Student: The target is an antitoxin epsilon/PezA domain-containing protein from Fusobacteriales, and its site is a mostly helical surface that includes the C-terminus.

The target sequence is: MASLYEINLRREILREKSAEILADYDKYLDENNISYESLNPVRVLEKIISEIYRNIFKPEYETIEKLNEANIKLDLALEVLKKLN

The starting binder, a nanobody numbered sequentially along its chain, is: QVQLVESGGGLAKPGGSLRLSCVATGTIPFILIMGWYRQAPGKDRELVAEINANGNIKYADSVKGRFTISRDDAKNAVYLQMSDLKSEDTAVYYCNIEILNVPEDDFTIDDYWGQGTRVTVSS

A model of the two together, with the target as the first chain:
């Protein structure tokens, strides 16, 4: 069982990672004139990553399983960015 | 779900031209990459050309300057204009697309392949 210290260290890493990903997504969305209200899947994906960024220190992310799920989503979001470049 | 329909293969002479077409049908939320791969007898499948949603293109070195890839997002189609064909271009050509799906609070990258269209270049 991971300690709270170890969990909070992972949370900080994931928050920084999600912030970097969001900056790249926001740039793509702005350059392509994709509004906040759009149903474009890239906008929807940005909103999913934004939820991780905002909530990573809330109780729903207090387990290794939830942190692993979040990281898998962030890695997949990076893969999408690579395919868009 | 998603189906790819390939056309345009056939027999050509050296120096000739062919145009391959691939149309994707079904529920298609967002296409990240469209591309063409080929496989000659006894060889591994190799990338020929791909084009992403931003219009960025990659070609295999062996086809640069001779082949041109393009996509039509309104038709969910990708094309390969093959010019100055050589015997080494003889292969089965496969259409490939990668799709971003974003079902409820999640997302995946899904991969689809056509069944292939044969191109034969011989004198």
């Amino acid at each position: 069982m991971a300690s709270l210290y170890e969990i909070n260290l992972r949370r900080e890493i994931l928050r920084e990672k999600s912030a970097e990903i969001l900056a790249d997504y926001d740039k793509y969305l702005d350059e392509n004139n994709i509004s906040y209200e759009s149903l474009n899947p890239v906008r929807v994906l940005e909103k999913i990553i934004s939820e991780i960024y905002r909530n990573i220190f809330k109780p729903e992310y207090e387990t290794i399983e939830k942190l692993n799920e979040a990281n898998i989503k962030l890695d997949l979001a990076l893969e999408v960015l690579k395919k868009l470049n | 779900q998603v189906q790819l329909v390939e056309s345009g293969g056939g027999l050509a002479k050296p120096g000739g031209s062919l145009r391959l077409s691939c149309v994707a049908t079904g529920t298609i939320p967002f296409i990240l990459i469209m591309g063409w791969y080929r496989q000659a007898p006894g060889k591994d499948r190799e990338l020929v050309a791909e084009i992403n949603a931003n219009g960025n293109i990659k070609y295999a070195d062996s086809v640069k300057g001779r082949f041109t890839i393009s996509r039509d997002d309104a038709k969910n189609a990708v094309y390969l204009q093959m010019s100055d064909l050589k015997s080494e271009d003889t292969a089965v050509y496969y259409c490939n697309i990668e799709i971003l799906n974003v079902p409820e609070d999640d997302f995946t990258i899904d991969d689809y392949w056509g069944q292939g269209t044969r191109v034969t270049v011989s004198s």

Tutor: Every structure and outcome we discuss is computed rather than measured. Each mutant is made from the best design so far, the working design, and compared with it.

Student: Does A53→N weaken or strengthen the predicted association?

Tutor: It strengthens it, and the edit is kept. In CDR2, A53 grazes target L84, whereas N53 grazes target Y28. Binder D105 loses a backbone hydrogen bond to target K73. These contacts don't explain the gain.

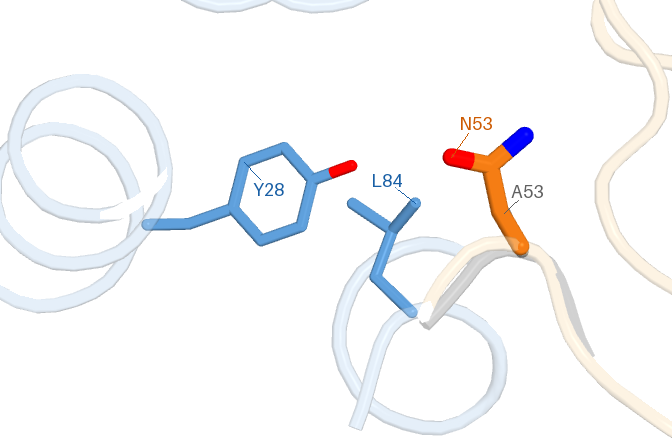
A53→N beside target Y28 and L84, with the old side chain gray, the new one orange and target residues blue. Here and below, any dashes link polar atoms that lie close in one sampled model; some don't hold up in repeat predictions, and the text doesn't count them.

Student: Will the target be bound less tightly after I33→W and N52→D?

Tutor: Yes, far less tightly, the predictions say. I33 in CDR1 lies against target K83, and N52 in CDR2 hydrogen-bonds to the target backbone at K83 and L84. The mutant has no reliable placement, so bulk, charge or both could be responsible.

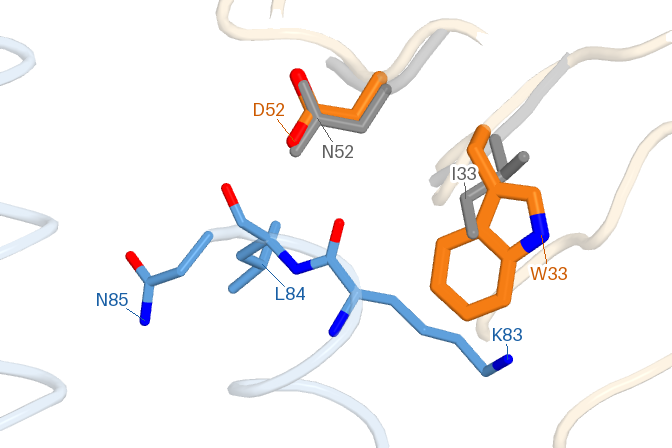
I33→W and N52→D laid onto the earlier pose, with target K83, L84 and N85.

Student: Say whether I33→Y with V102→N hurts or helps predicted binding.

Tutor: It hurts. Y33 only brushes target K83. In CDR3, V102 rests on target P41 and V44, while N102 just reaches V44. A polar amide probably suits that nonpolar patch poorly, though neither edit is isolated.

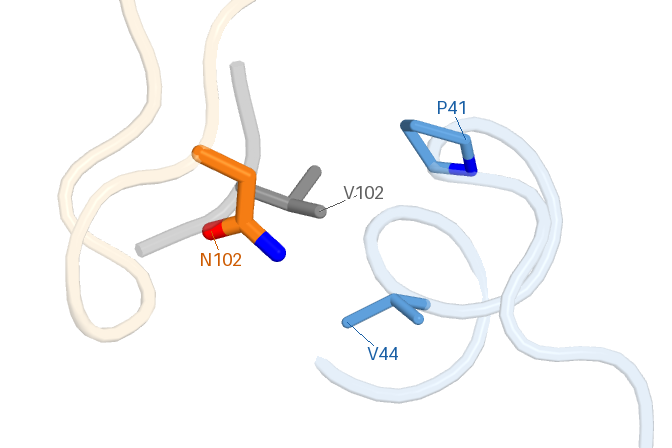
V102→N with target P41 and V44.

Student: Do F30→L and F107→S weaken or strengthen the modelled association?

Tutor: They weaken it greatly. F30 in CDR1 covers target P41, V42 and L84; leucine keeps only P41. F107 in CDR3 nestles among target L45, I48, I49, K73, L76 and A77, where serine makes only glancing contact. Both edits likely sacrifice hydrophobic burial.

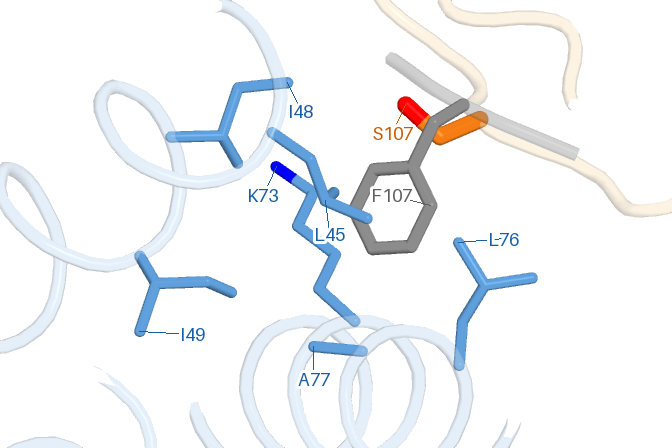
F107→S with target L45, I48, I49, K73, L76 and A77.

Student: Is the target expected to be held less tightly after V102→I and F107→L?

Tutor: Yes, much less tightly. I102 keeps valine's partners, but L107 loses target I48, I49 and A77. This suggests that hydrophobicity at 107 is insufficient without the ring's reach, although I102 may contribute to the loss.

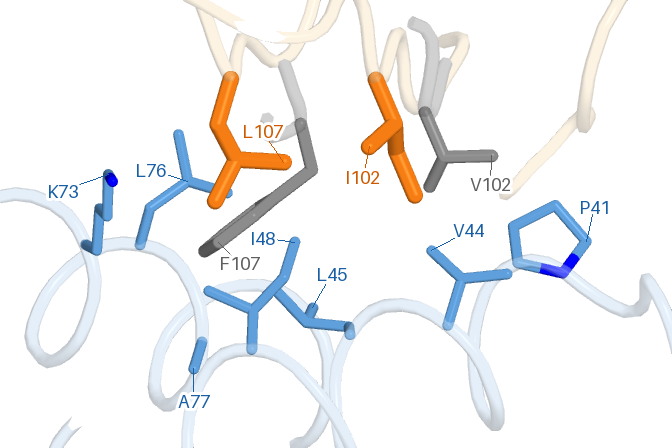
V102→I and F107→L with target residues including P41, V44, L45 and L76.

Student: Do F30→I and L100→V hurt or help?

Tutor: They hurt predicted binding badly. L100 in CDR3 spans target P41, V42, L45 and V80, sharing the first two with binder F30. Smaller, beta-branched residues may cover this patch poorly, but there is no dependable pose to check.

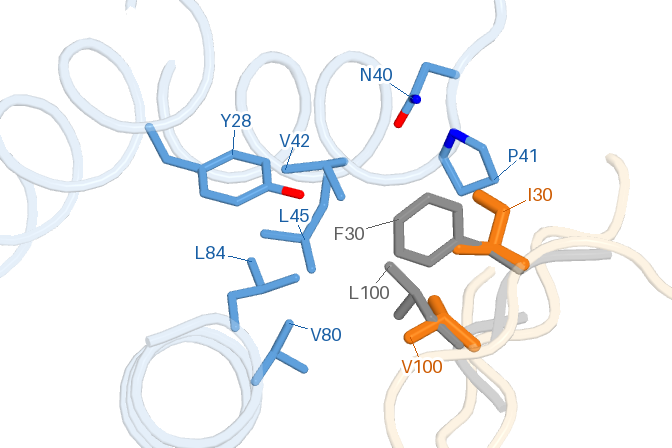
F30→I and L100→V laid onto the earlier pose, near target P41, V42, L45, V80 and L84.

Student: Does the mutant with N54→R and T108→E associate more weakly or more strongly?

Tutor: More strongly in the predictions, so it becomes the working design. In CDR2, N54 skims target Y28, N32 and L84, while the longer, positive R54 forms a salt bridge with target E31. Position 108 in CDR3 hardly meets target L76 either way, but binder D106 gains a salt bridge with target K73. The new charge pairs plausibly explain the gain.

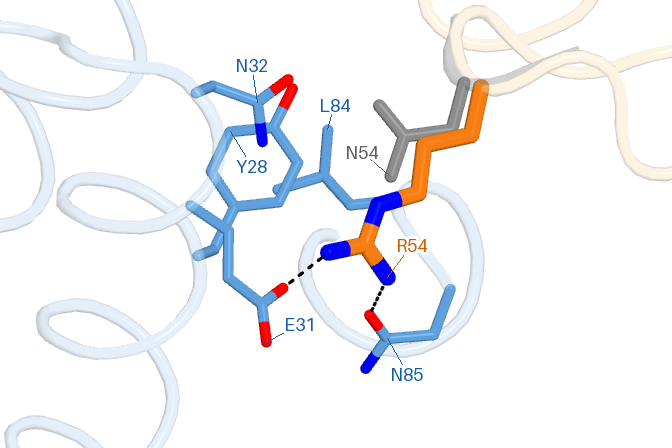
N54→R with target Y28, E31, N32, L84 and N85.

Student: Will binding be looser after N53→S and E98→N?

Tutor: No, it is predicted to be tighter, and both edits carry forward. S53 keeps a faint contact with target L84 and drops one with Y28. In CDR3, position 98 still leans on target K83 but trades its salt bridge for a hydrogen bond. A neutral partner apparently serves that lysine, though either edit could supply the benefit.

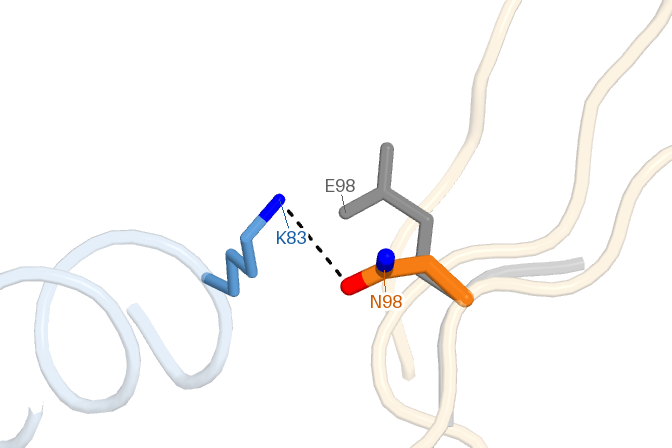
E98→N with target K83.

Student: Say whether F107→Y hurts or helps.

Tutor: It hurts computed binding severely. Tyrosine adds a hydrogen bond to the backbone of target K73 but loses target I49. Binder L100 also leaves target L45, and binder D106 loses its salt bridge. Accommodating a hydroxyl in this largely nonpolar pocket seems to cost more than the bond repays.

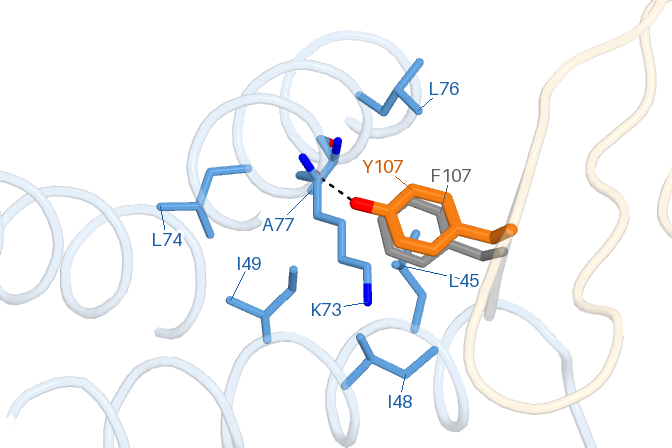
F107→Y with target residues including L45, I49, K73 and A77.

Student: Do S53→A and R54→N weaken or strengthen the predicted association?

Tutor: They weaken it sharply. Position 53 still brushes target L84. N54 hydrogen-bonds to target Y28 and the L84 backbone, but the salt bridges to target E31 and K73 disappear. That supports a role for arginine, though it again changes alongside another residue.

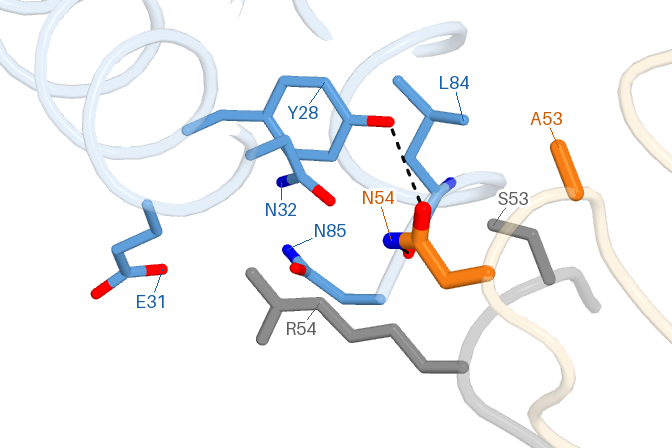
S53→A and R54→N with target Y28, E31, N32, L84 and N85.

Student: Will the target be bound less tightly after N52→Q?

Tutor: Yes, less tightly as modelled. N52 hydrogen-bonds to the backbone of target K83. Glutamine, one carbon longer, lies against target K83 and N85 and bonds to the N85 backbone instead. The shorter amide probably has the better geometry.

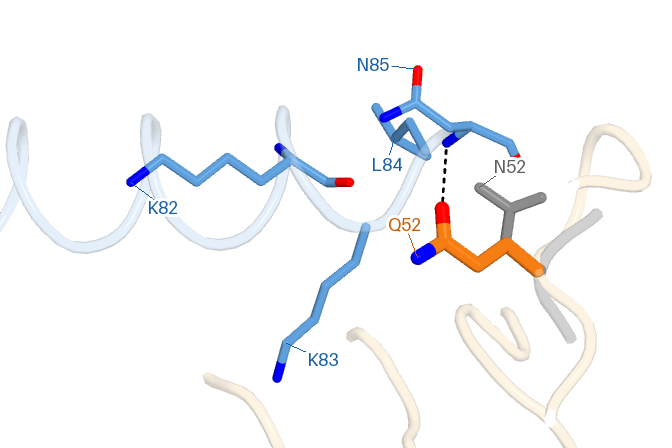
N52→Q with target K82, K83, L84 and N85.

Student: Does N98→Q with F107→V hurt or help?

Tutor: It hurts predicted binding. Q98 keeps the hydrogen bond to target K83 but no longer packs against it, and V107 retains only target L45 and L76. Valine likely underfills the pocket, though the two effects can't be separated.

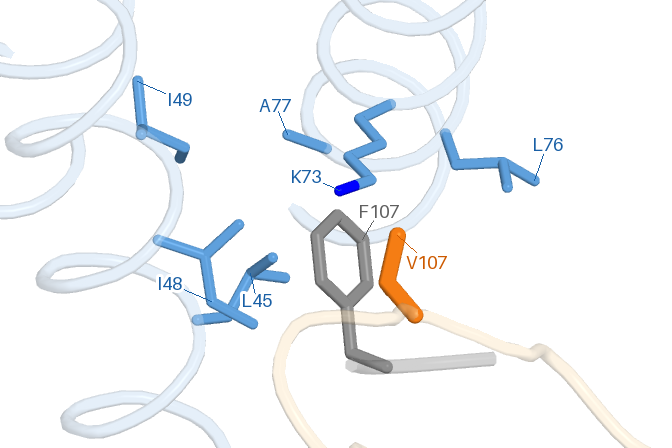
F107→V with target L45, I48, I49, K73, L76 and A77.

Student: Is the expected association weaker or stronger with L100→D and D106→S?

Tutor: Far weaker, and the nanobody sits differently. D100 leaves leucine's hydrophobic patch, meeting target K47 and forming a salt bridge with the target's own R54. S106 loses the bridge to target K73 and only skims target V44 and K47. The cost of burying a charge at 100 may drive the shift.

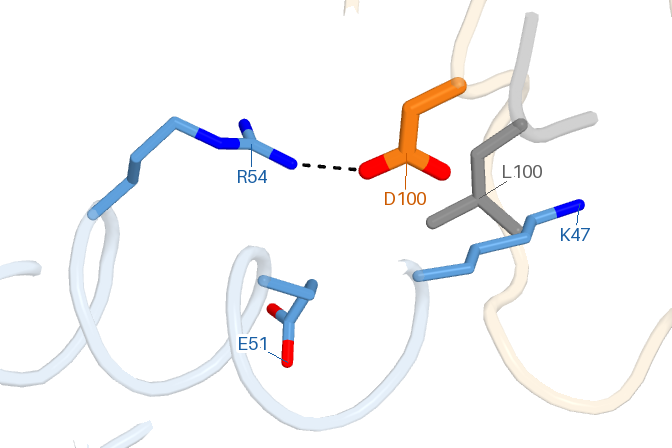
L100→D, with the old binder laid onto the new pose, beside target K47, E51 and R54.

Student: Will the target be held less tightly after F30→P and N56→R?

Tutor: Yes, predicted binding is much looser. P30 keeps target P41 but loses V42 and L84. In CDR2, R56 hydrogen-bonds to the backbone of target N85 just as N56 does, while binder D106 loses its salt bridge. The missing ring is a plausible cause.

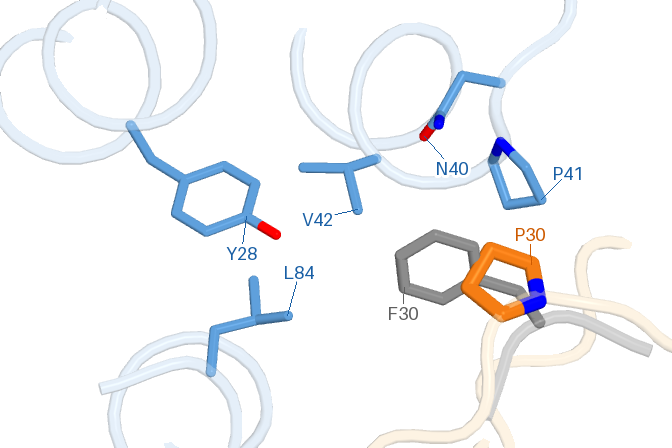
F30→P with target Y28, N40, P41, V42 and L84.

Student: Say whether F30→I with I33→M hurts or helps.

Tutor: It hurts modelled binding greatly. I30 reaches only P41 of the ring's target partners, and M33 gives up target K83 without finding a lasting replacement. Both edits thin CDR1's packing, so both may matter.

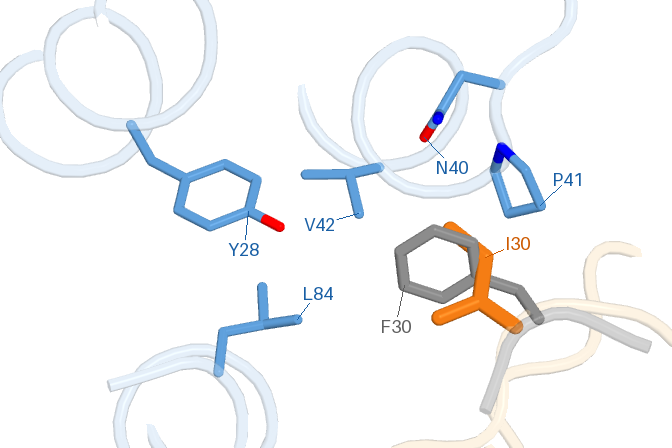
F30→I with target Y28, N40, P41, V42 and L84.

Student: Do D105→V and F107→K weaken or strengthen the computed association?

Tutor: They weaken it greatly. In CDR3, D105 only grazes target I48, while F107 fills its pocket; neither replacement holds a steady contact. Binder L100 and V102 lose packing too. Lysine's charge is probably unwelcome in the pocket.

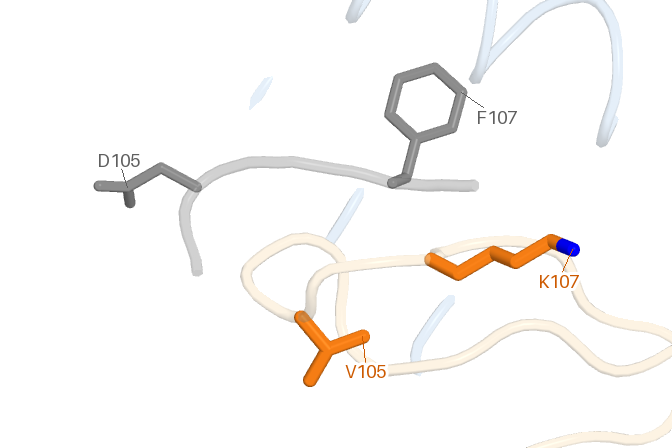
D105→V and F107→K, with the old binder laid onto the new pose.

Student: Which design is best overall?

Tutor: The one carrying A53→S, N54→R, E98→N and T108→E relative to the start. It is predicted to bind far better, with a confidently modelled interface.

Its sequence is: QVQLVESGGGLAKPGGSLRLSCVATGTIPFILIMGWYRQAPGKDRELVAEINSRGNIKYADSVKGRFTISRDDAKNAVYLQMSDLKSEDTAVYYCNINILNVPEDDFEIDDYWGQGTRVTVSS

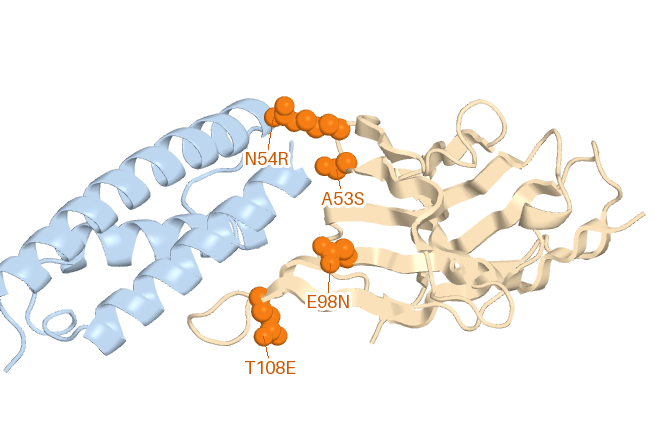
The final complex, with the target pale blue, the binder pale orange and side chains that differ from the start as orange spheres.

Student: What does this target want from a binder?

Tutor: The predictions favor a closely fitted hydrophobic core: binder F107 between the target helices bearing L45 and L76, and binder F30, L100 and V102 around target P41. Binder L32 and I33 add nonpolar packing at target K83.

Around that core, they favor short amides at binder 52 and 98, hydrogen-bonding to target K83, and designs that pair binder R54 with target E31 and binder D106 with target K73.

They disfavor smaller residues at binder 30, 100 and 107, polar or charged groups in the core, bulky rings at 33 and a longer amide at 52. Among the losing edits, only F107→Y and N52→Q appear alone, so the other warnings are inferred from pairs.